The target, a VapC family toxin of a type II toxin-antitoxin system from a Chloroflexota bacterium: MKRVVLDATGLISWFGPGGGRNRLRTEYEQGLLTVVAHRQLTESVLATLAASGTWERDRLIRVASELDRLDFELHEPPIAEVAGWIARGLTADQARSAALASSMDLSLVTADPDVLSQAGTVAGSS

The starting design, an 83-residue minibinder: SLLNAKFILKIFPPESDLDDDLDYDGEFSIAARIENGRGTIYIFNANDEELFRILNIPPEELEEEKQEEIDFARSQGYTVIEL

Predicted complex (target, then binder):
Amino acid sequence: MKRVVLDATGLISWFGPGGGRNRLRTEYEQGLLTVVAHRQLTESVLATLAASGTWERDRLIRVASELDRLDFELHEPPIAEVAGWIARGLTADQARSAALASSMDLSLVTADPDVLSQAGTVAGSS
Amino acid sequence: SLLNAKFILKIFPPESDLDDDLDYDGEFSIAARIENGRGTIYIFNANDEELFRILNIPPEELEEEKQEEIDFARSQGYTVIEL
């Protein structure tokens, strides 16, 4: 079974323009891909969308219902790995996703500028 | 740079009007590179603006990932050109 880590921006991309074209989302919906995530990911997505101010209440409620039906493989990343990513300047949410990807040796799907700025160091040990 | 990419795919919507494809805003491209011994896949929109990346891919899996993107795009009725 193919497995990938999805961070908050990666999951948000499923609900935006082109989200239905996303191969990984389609593979997940077909049961061909397992999404690995930290336990607070869906709450982080809702908080991010609500904070943006561009989403109306009804749209946020629909997204919350979809998030509630997701069947992701939830893990707690090693705290030392999370701390390492926070020390590099990531938020706790960003760091949890990066730590999952590095500690489990999985691909990471992201559009987060802070995570992308650290991309060159993901493969190297800190 | 994309000049050192392991692959570049240009993916085009069906011959029908682009405005009729609610799931696709025009052509997009998918590129891959090896960075620090791991694969990265980049996804760009029609204006060459980066949409997202897939990081930390084993380099030996990039050819399979490419073929999966080609097969998926074709299954959606899209035309794929490998550069």

The binder's fourth strand pairs with the target strand at L108 to T110, while its first helix lies against target R21 to T26 and reaches K2. Every structure and binding effect here is computed rather than measured. Changes are always in the binder, and each variant is built on the reference, the best design so far.

Binder A5 has no steady target contact, and E65 forms salt bridges with target K2 and R23. Is the A5G/E65Q variant predicted to bind more tightly than the reference? No, less tightly. Q65 only grazes target R23 and S107, G5 makes no steady contact, and binder Y24 gains contact with target P17. Lost charge pairing or a more flexible glycine could be responsible.

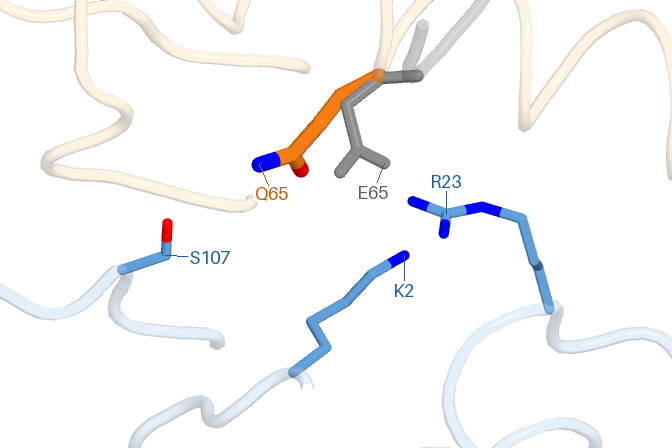
E65Q beside target K2, R23 and S107, with the old side chain gray, the new one orange and target residues blue. Throughout, dashed lines are the polar contacts of just the one model drawn; some don't hold up in repeat predictions, and the text doesn't count them.

Binder I54, on the pairing strand, rests against target L24 and V109, while E69 pairs with target R23. Would I54K/E69K compromise the binder's hold? Yes, severely in the prediction, which finds no reliable pose. Putting charge into a hydrophobic patch and facing arginine with lysine are both plausible causes.

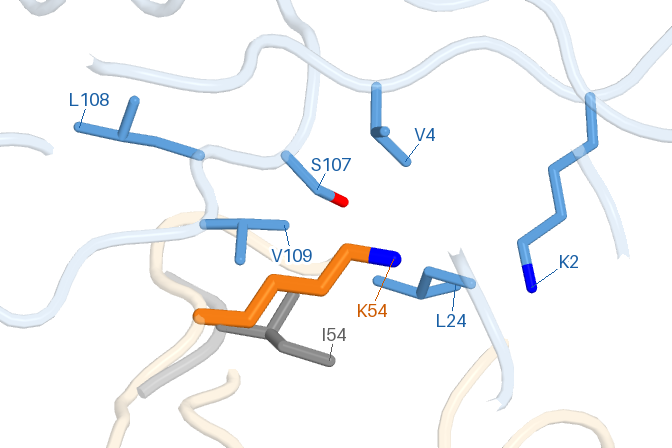
I54K laid onto the earlier pose, near target L24 and V109.

Binder E68 pairs with target K2 and R23 but sits near the like-charged E27, and F72 lies across target R21, N22, R23 and T26. Is E68L/F72H harmful or helpful? Helpful, by prediction, and it becomes the reference. L68 rests on R23, while H72 keeps touching R23 and T26 and hydrogen-bonds to the R21 backbone. Relief from repulsion, the new bond, or both may explain the gain.

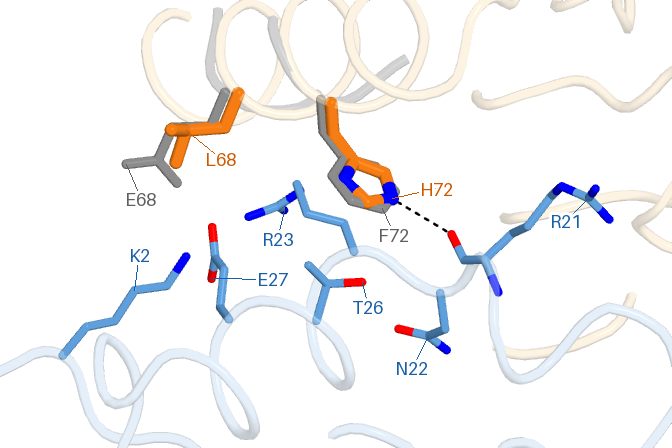
E68L and F72H among target K2, R21, R23, T26 and E27.

Binder R53 shares a backbone hydrogen bond with target T110 and leans on L116. Would you expect R53K to loosen the hold? Yes, the modelled hold loosens greatly, and no dependable pose emerges. Lysine keeps the charge and could make the same backbone bond, so the contacts do not explain this.

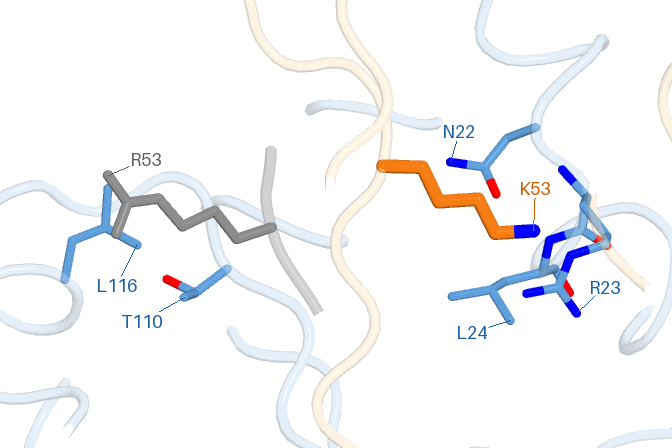
R53K laid onto the earlier pose, near target T110 and L116.

Binder L55 bonds to target L108 through its backbone and touches L108, T110 and A119. Is the L55M variant expected to keep, gain or lose binding? It is likely to keep it, and the reference stays. M55 retains the backbone bond and lies against A119 and V122, suggesting room for either hydrophobic side chain.

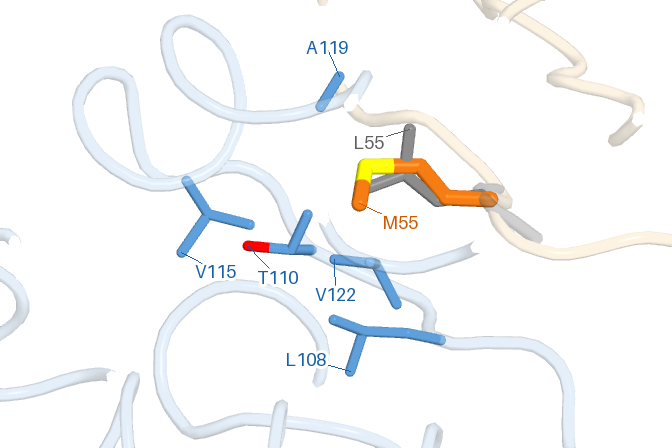
L55M with target L108, T110, A119 and V122.

Binder L68 and H72 both touch target R23, and H72 also meets T26 and the R21 backbone. Is L68D/H72I a stronger or weaker binder than the reference? Much weaker, as computed, with no trustworthy pose. Aspartate returns negative charge near target E27, and isoleucine cannot make a side-chain hydrogen bond; either might matter.

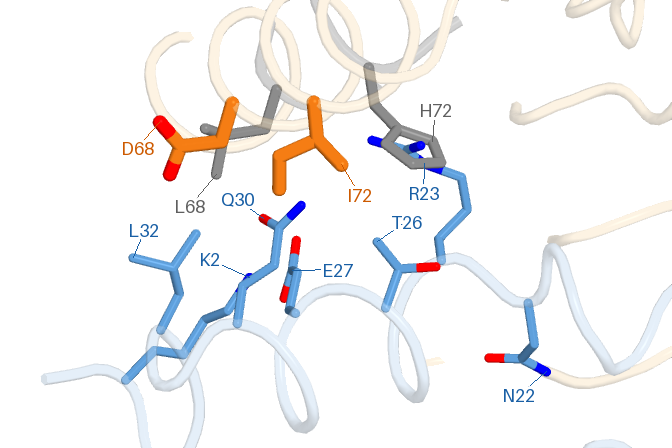
L68D and H72I near target R23, T26 and E27.

Binder E65 pairs with target K2 and R23, and E69 with R23. Does the E65K/E69R variant bind more tightly than the reference? No, it is predicted to bind far less tightly and has no convincing pose. Both changes bring positive charge to a positive patch, so repulsion is the likely reason.

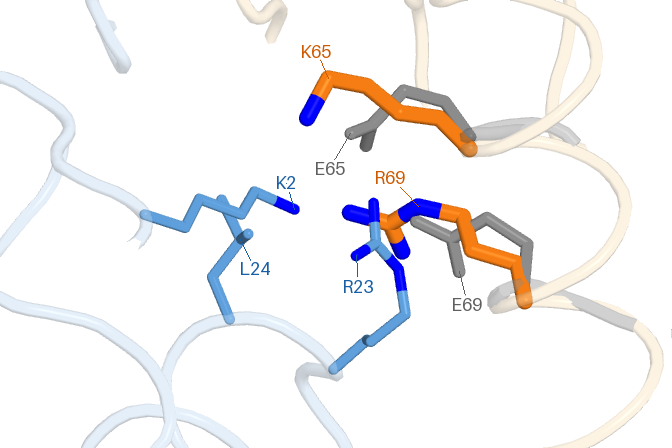
E65K and E69R laid onto the earlier pose, near target K2 and R23.

Binder E50, in a loop, just brushes target L116, while E69 forms its salt bridge with R23. Would E50W/E69Q compromise the hold? Yes, probably badly, as the model cannot place the binder reliably. Tryptophan may crowd the loop and glutamine gives up the charge pair, but their effects cannot be separated.

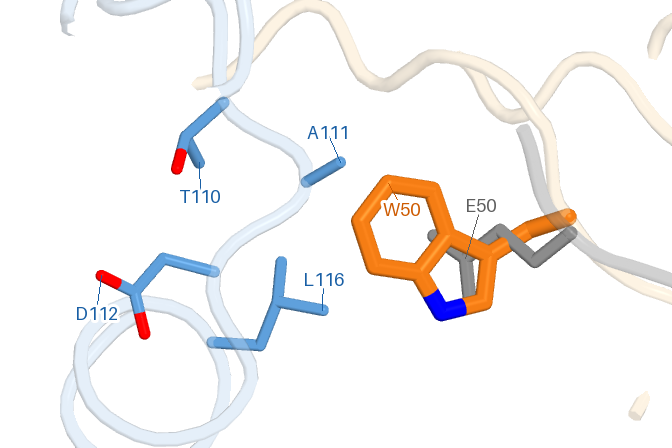
E50W laid onto the earlier pose, near target A111, D112 and L116.

Binder R38, on the third strand, forms a salt bridge with target D105 and touches A123. Is R38H harmful or helpful? Harmful, the prediction says. H38 still touches A123 but loses D105, while binder R53 gains a hydrogen bond to the target L116 backbone. Histidine is probably too short and too weakly charged to replace arginine.

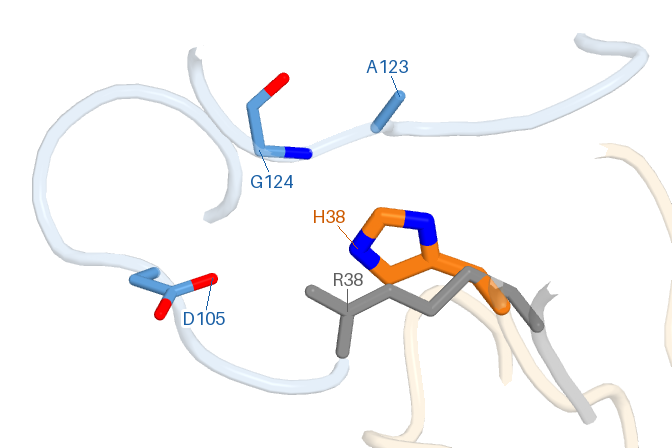
R38H with target D105 and A123.

Binder H72 bonds to the target R21 backbone and rests on R23 and T26. Would you expect H72Y to loosen the hold? Yes, the computed hold loosens. Yet Y72 keeps those contacts, extends over R21 and N22, and hydrogen-bonds to T26. The contacts do not account for the loss, a reminder that touching more need not help.

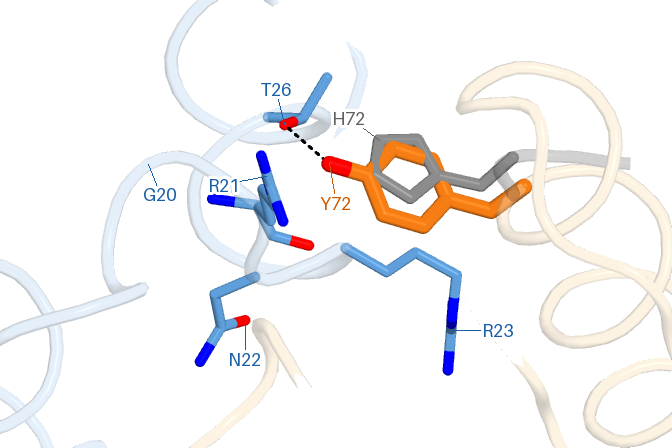
H72Y with target R21, N22, R23 and T26.

Binder F52, on the pairing strand, covers target V109 and A111, and L68 rests on R23. Is the F52L/L68E variant expected to keep, gain or lose binding? It is likely to lose a great deal, and its pose is uncertain. The starting design docked with E68, so suspicion falls on losing the aromatic ring, though glutamate near target E27 may contribute.

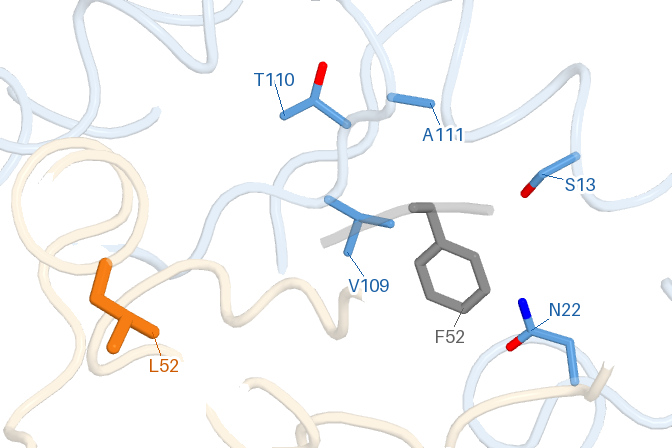
F52L laid onto the earlier pose, near target V109 and A111.

Binder N56, just past the pairing strand, hydrogen-bonds to the backbone of target L106 and, through its own backbone, to S107. Is N56W a stronger or weaker binder than the reference? Far weaker, by prediction, with no credible pose. A bulky ring probably cannot reproduce the small amide's bond to the target backbone.

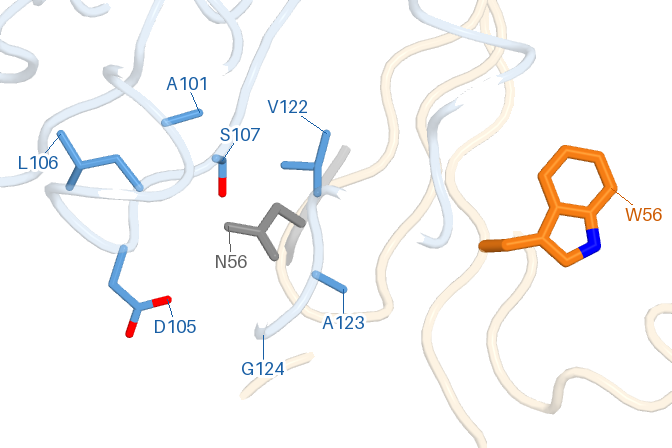
N56W laid onto the earlier pose, near target L106 and S107.

Binder I57, in the same loop, only grazes target S107. Does the I57V variant bind more tightly than the reference? Yes, it is predicted to, and it becomes the reference. V57 grazes S107 just as lightly, so the contacts leave the gain unexplained.

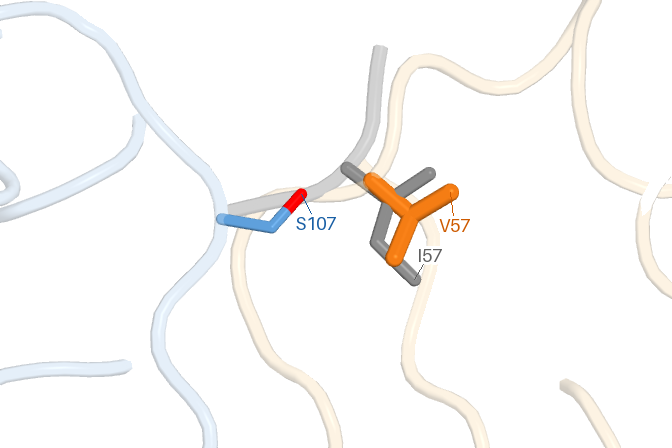
I57V beside target S107.

Binder R53 still meets target T110 and L116, and E65 still pairs with K2 and R23. Would R53K/E65Q compromise the hold? Unlikely; the predicted hold tightens, and this becomes the reference. K53 keeps its strand bond and L116 contact, rests on T110 and hydrogen-bonds to the D112 backbone, while Q65 hydrogen-bonds to R23. Binder E50 now touches target P113, and L55 leaves T110. Both changes appeared in poorer variants earlier, so their value seems to depend on each other or on their surroundings, now including V57.

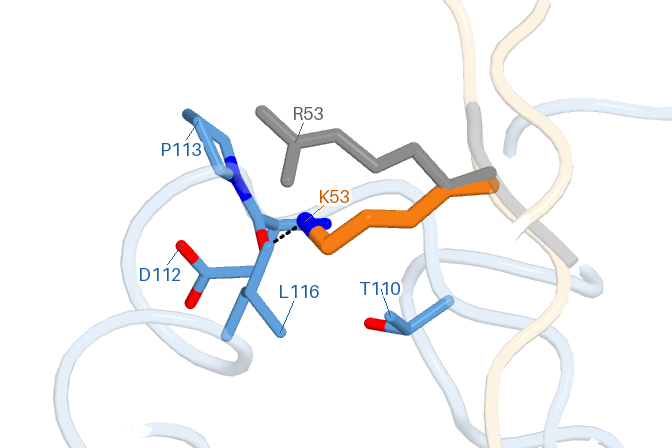
R53K with target T110, D112, P113 and L116.

Binder E50 now lies against target P113, and L68 against R23. Is E50Q/L68Y harmful or helpful? Very harmful, in a prediction that yields no secure pose. Tyrosine may be too bulky beside R23, or the loop may need its glutamate; this pair cannot tell us which.

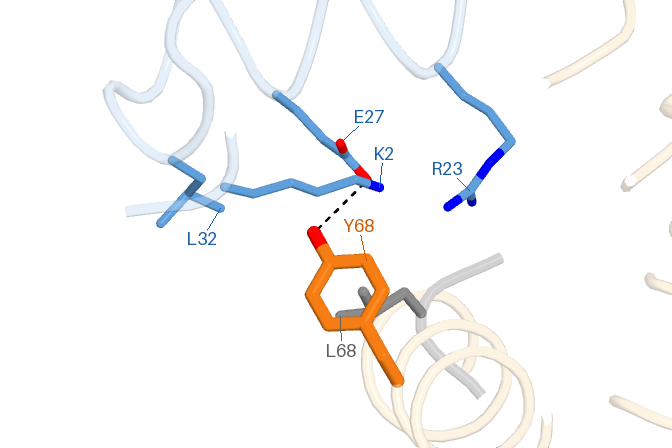
L68Y near target K2, R23 and E27.

Binder D17 brushes target R21, and F52 touches N22, V109 and A111. Would you expect D17Q/F52M to loosen the hold? Yes, the modelled hold loosens sharply, leaving no reliable pose. As with leucine earlier, methionine may fill this patch less well than a flat ring, although removing a negative charge near R21 could also count.

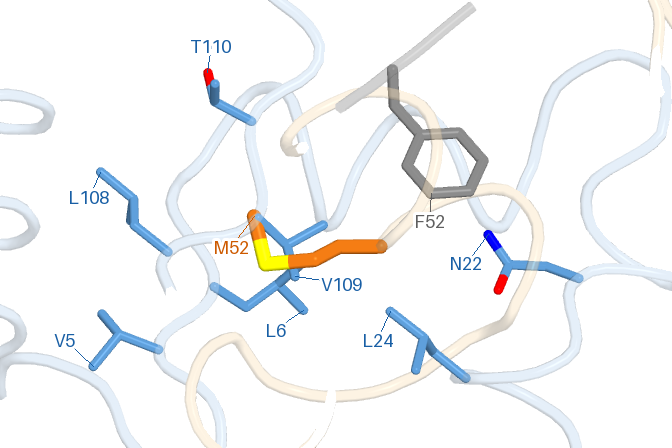
F52M laid onto the earlier pose, near target N22, L24 and V109.

Binder N56 retains its bonds to target L106 and S107. Is the N56L variant expected to keep, gain or lose binding? It is likely to lose heavily, and cannot be placed with confidence. Leucine is close to asparagine in size, so together with N56W this points to a need for the polar amide.

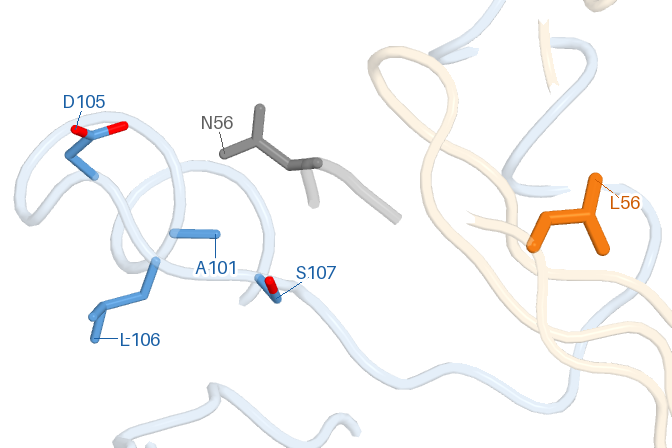
N56L laid onto the earlier pose, near target L106 and S107.

Binder E61, in the first helix, has no steady target contact. Is E61L a stronger or weaker binder than the reference? Much weaker, as computed. L61 makes no steady contact either, and binder E50 loses target P113. That hardly explains so large a drop, which may reflect an effect on the binder's own structure or charge.

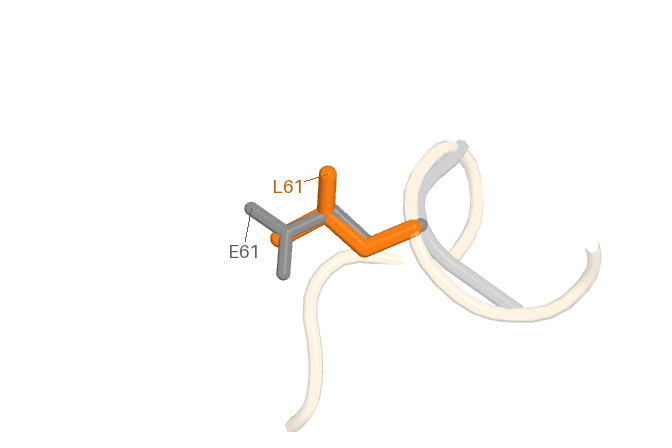
E61L with the old binder laid onto the new pose and no target residue close enough to draw.

Binder N36 grazes target G124, and R38 pairs with D105. Does the N36Q/R38D variant bind more tightly than the reference? No, far less tightly in the prediction. The pose shifts, neither new residue holds a steady contact, and binder E50 loses target P113. Aspartate probably repels D105, in keeping with R38H, though N36Q may share the blame.

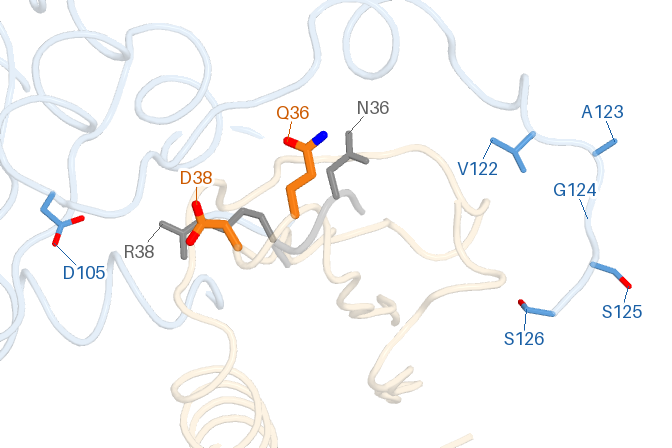
N36Q and R38D near target D105, A123 and G124.

The best design overall carries R53K/I57V/E65Q/E68L/F72H. It has a confidently modelled interface and is predicted to bind far better than the start.

Its sequence: SLLNAKFILKIFPPESDLDDDLDYDGEFSIAARIENGRGTIYIFNANDEELFKILNVPPEELEEQKQLEIDHARSQGYTVIEL

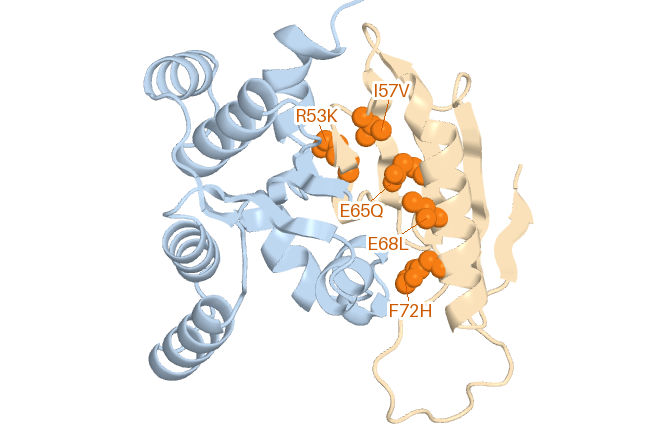
The final complex, with the target pale blue, the binder pale orange and the changed side chains as orange spheres.

The predictions favor a binder strand that pairs with target L108 and T110 through positions 55 and 53. Along it they favor phenylalanine at 52 and isoleucine at 54 against the patch around V109, though both were changed only alongside other residues, and leucine or methionine at 55. Next come asparagine at 56 for the L106 backbone and valine at 57. On the neighboring strand, arginine at 38 answers target D105.

On the helix, they favor surrounding target R23 with glutamate at 69 and leucine at 68, with histidine at 72 reaching the R21 backbone. Binder Q76 and Y78 also meet R21, and Y42 meets L116, but these remain untested. Lysine at 53 and glutamine at 65 are favored only together, in the design carrying V57.

The predictions argue against positive charge facing K2 and R23, negative charge facing D105 or E27, charge at 54, hydrophobic replacements at 56 and tyrosine at 72. They also favor keeping E50 and E61, even though E61 has no steady contact with the target.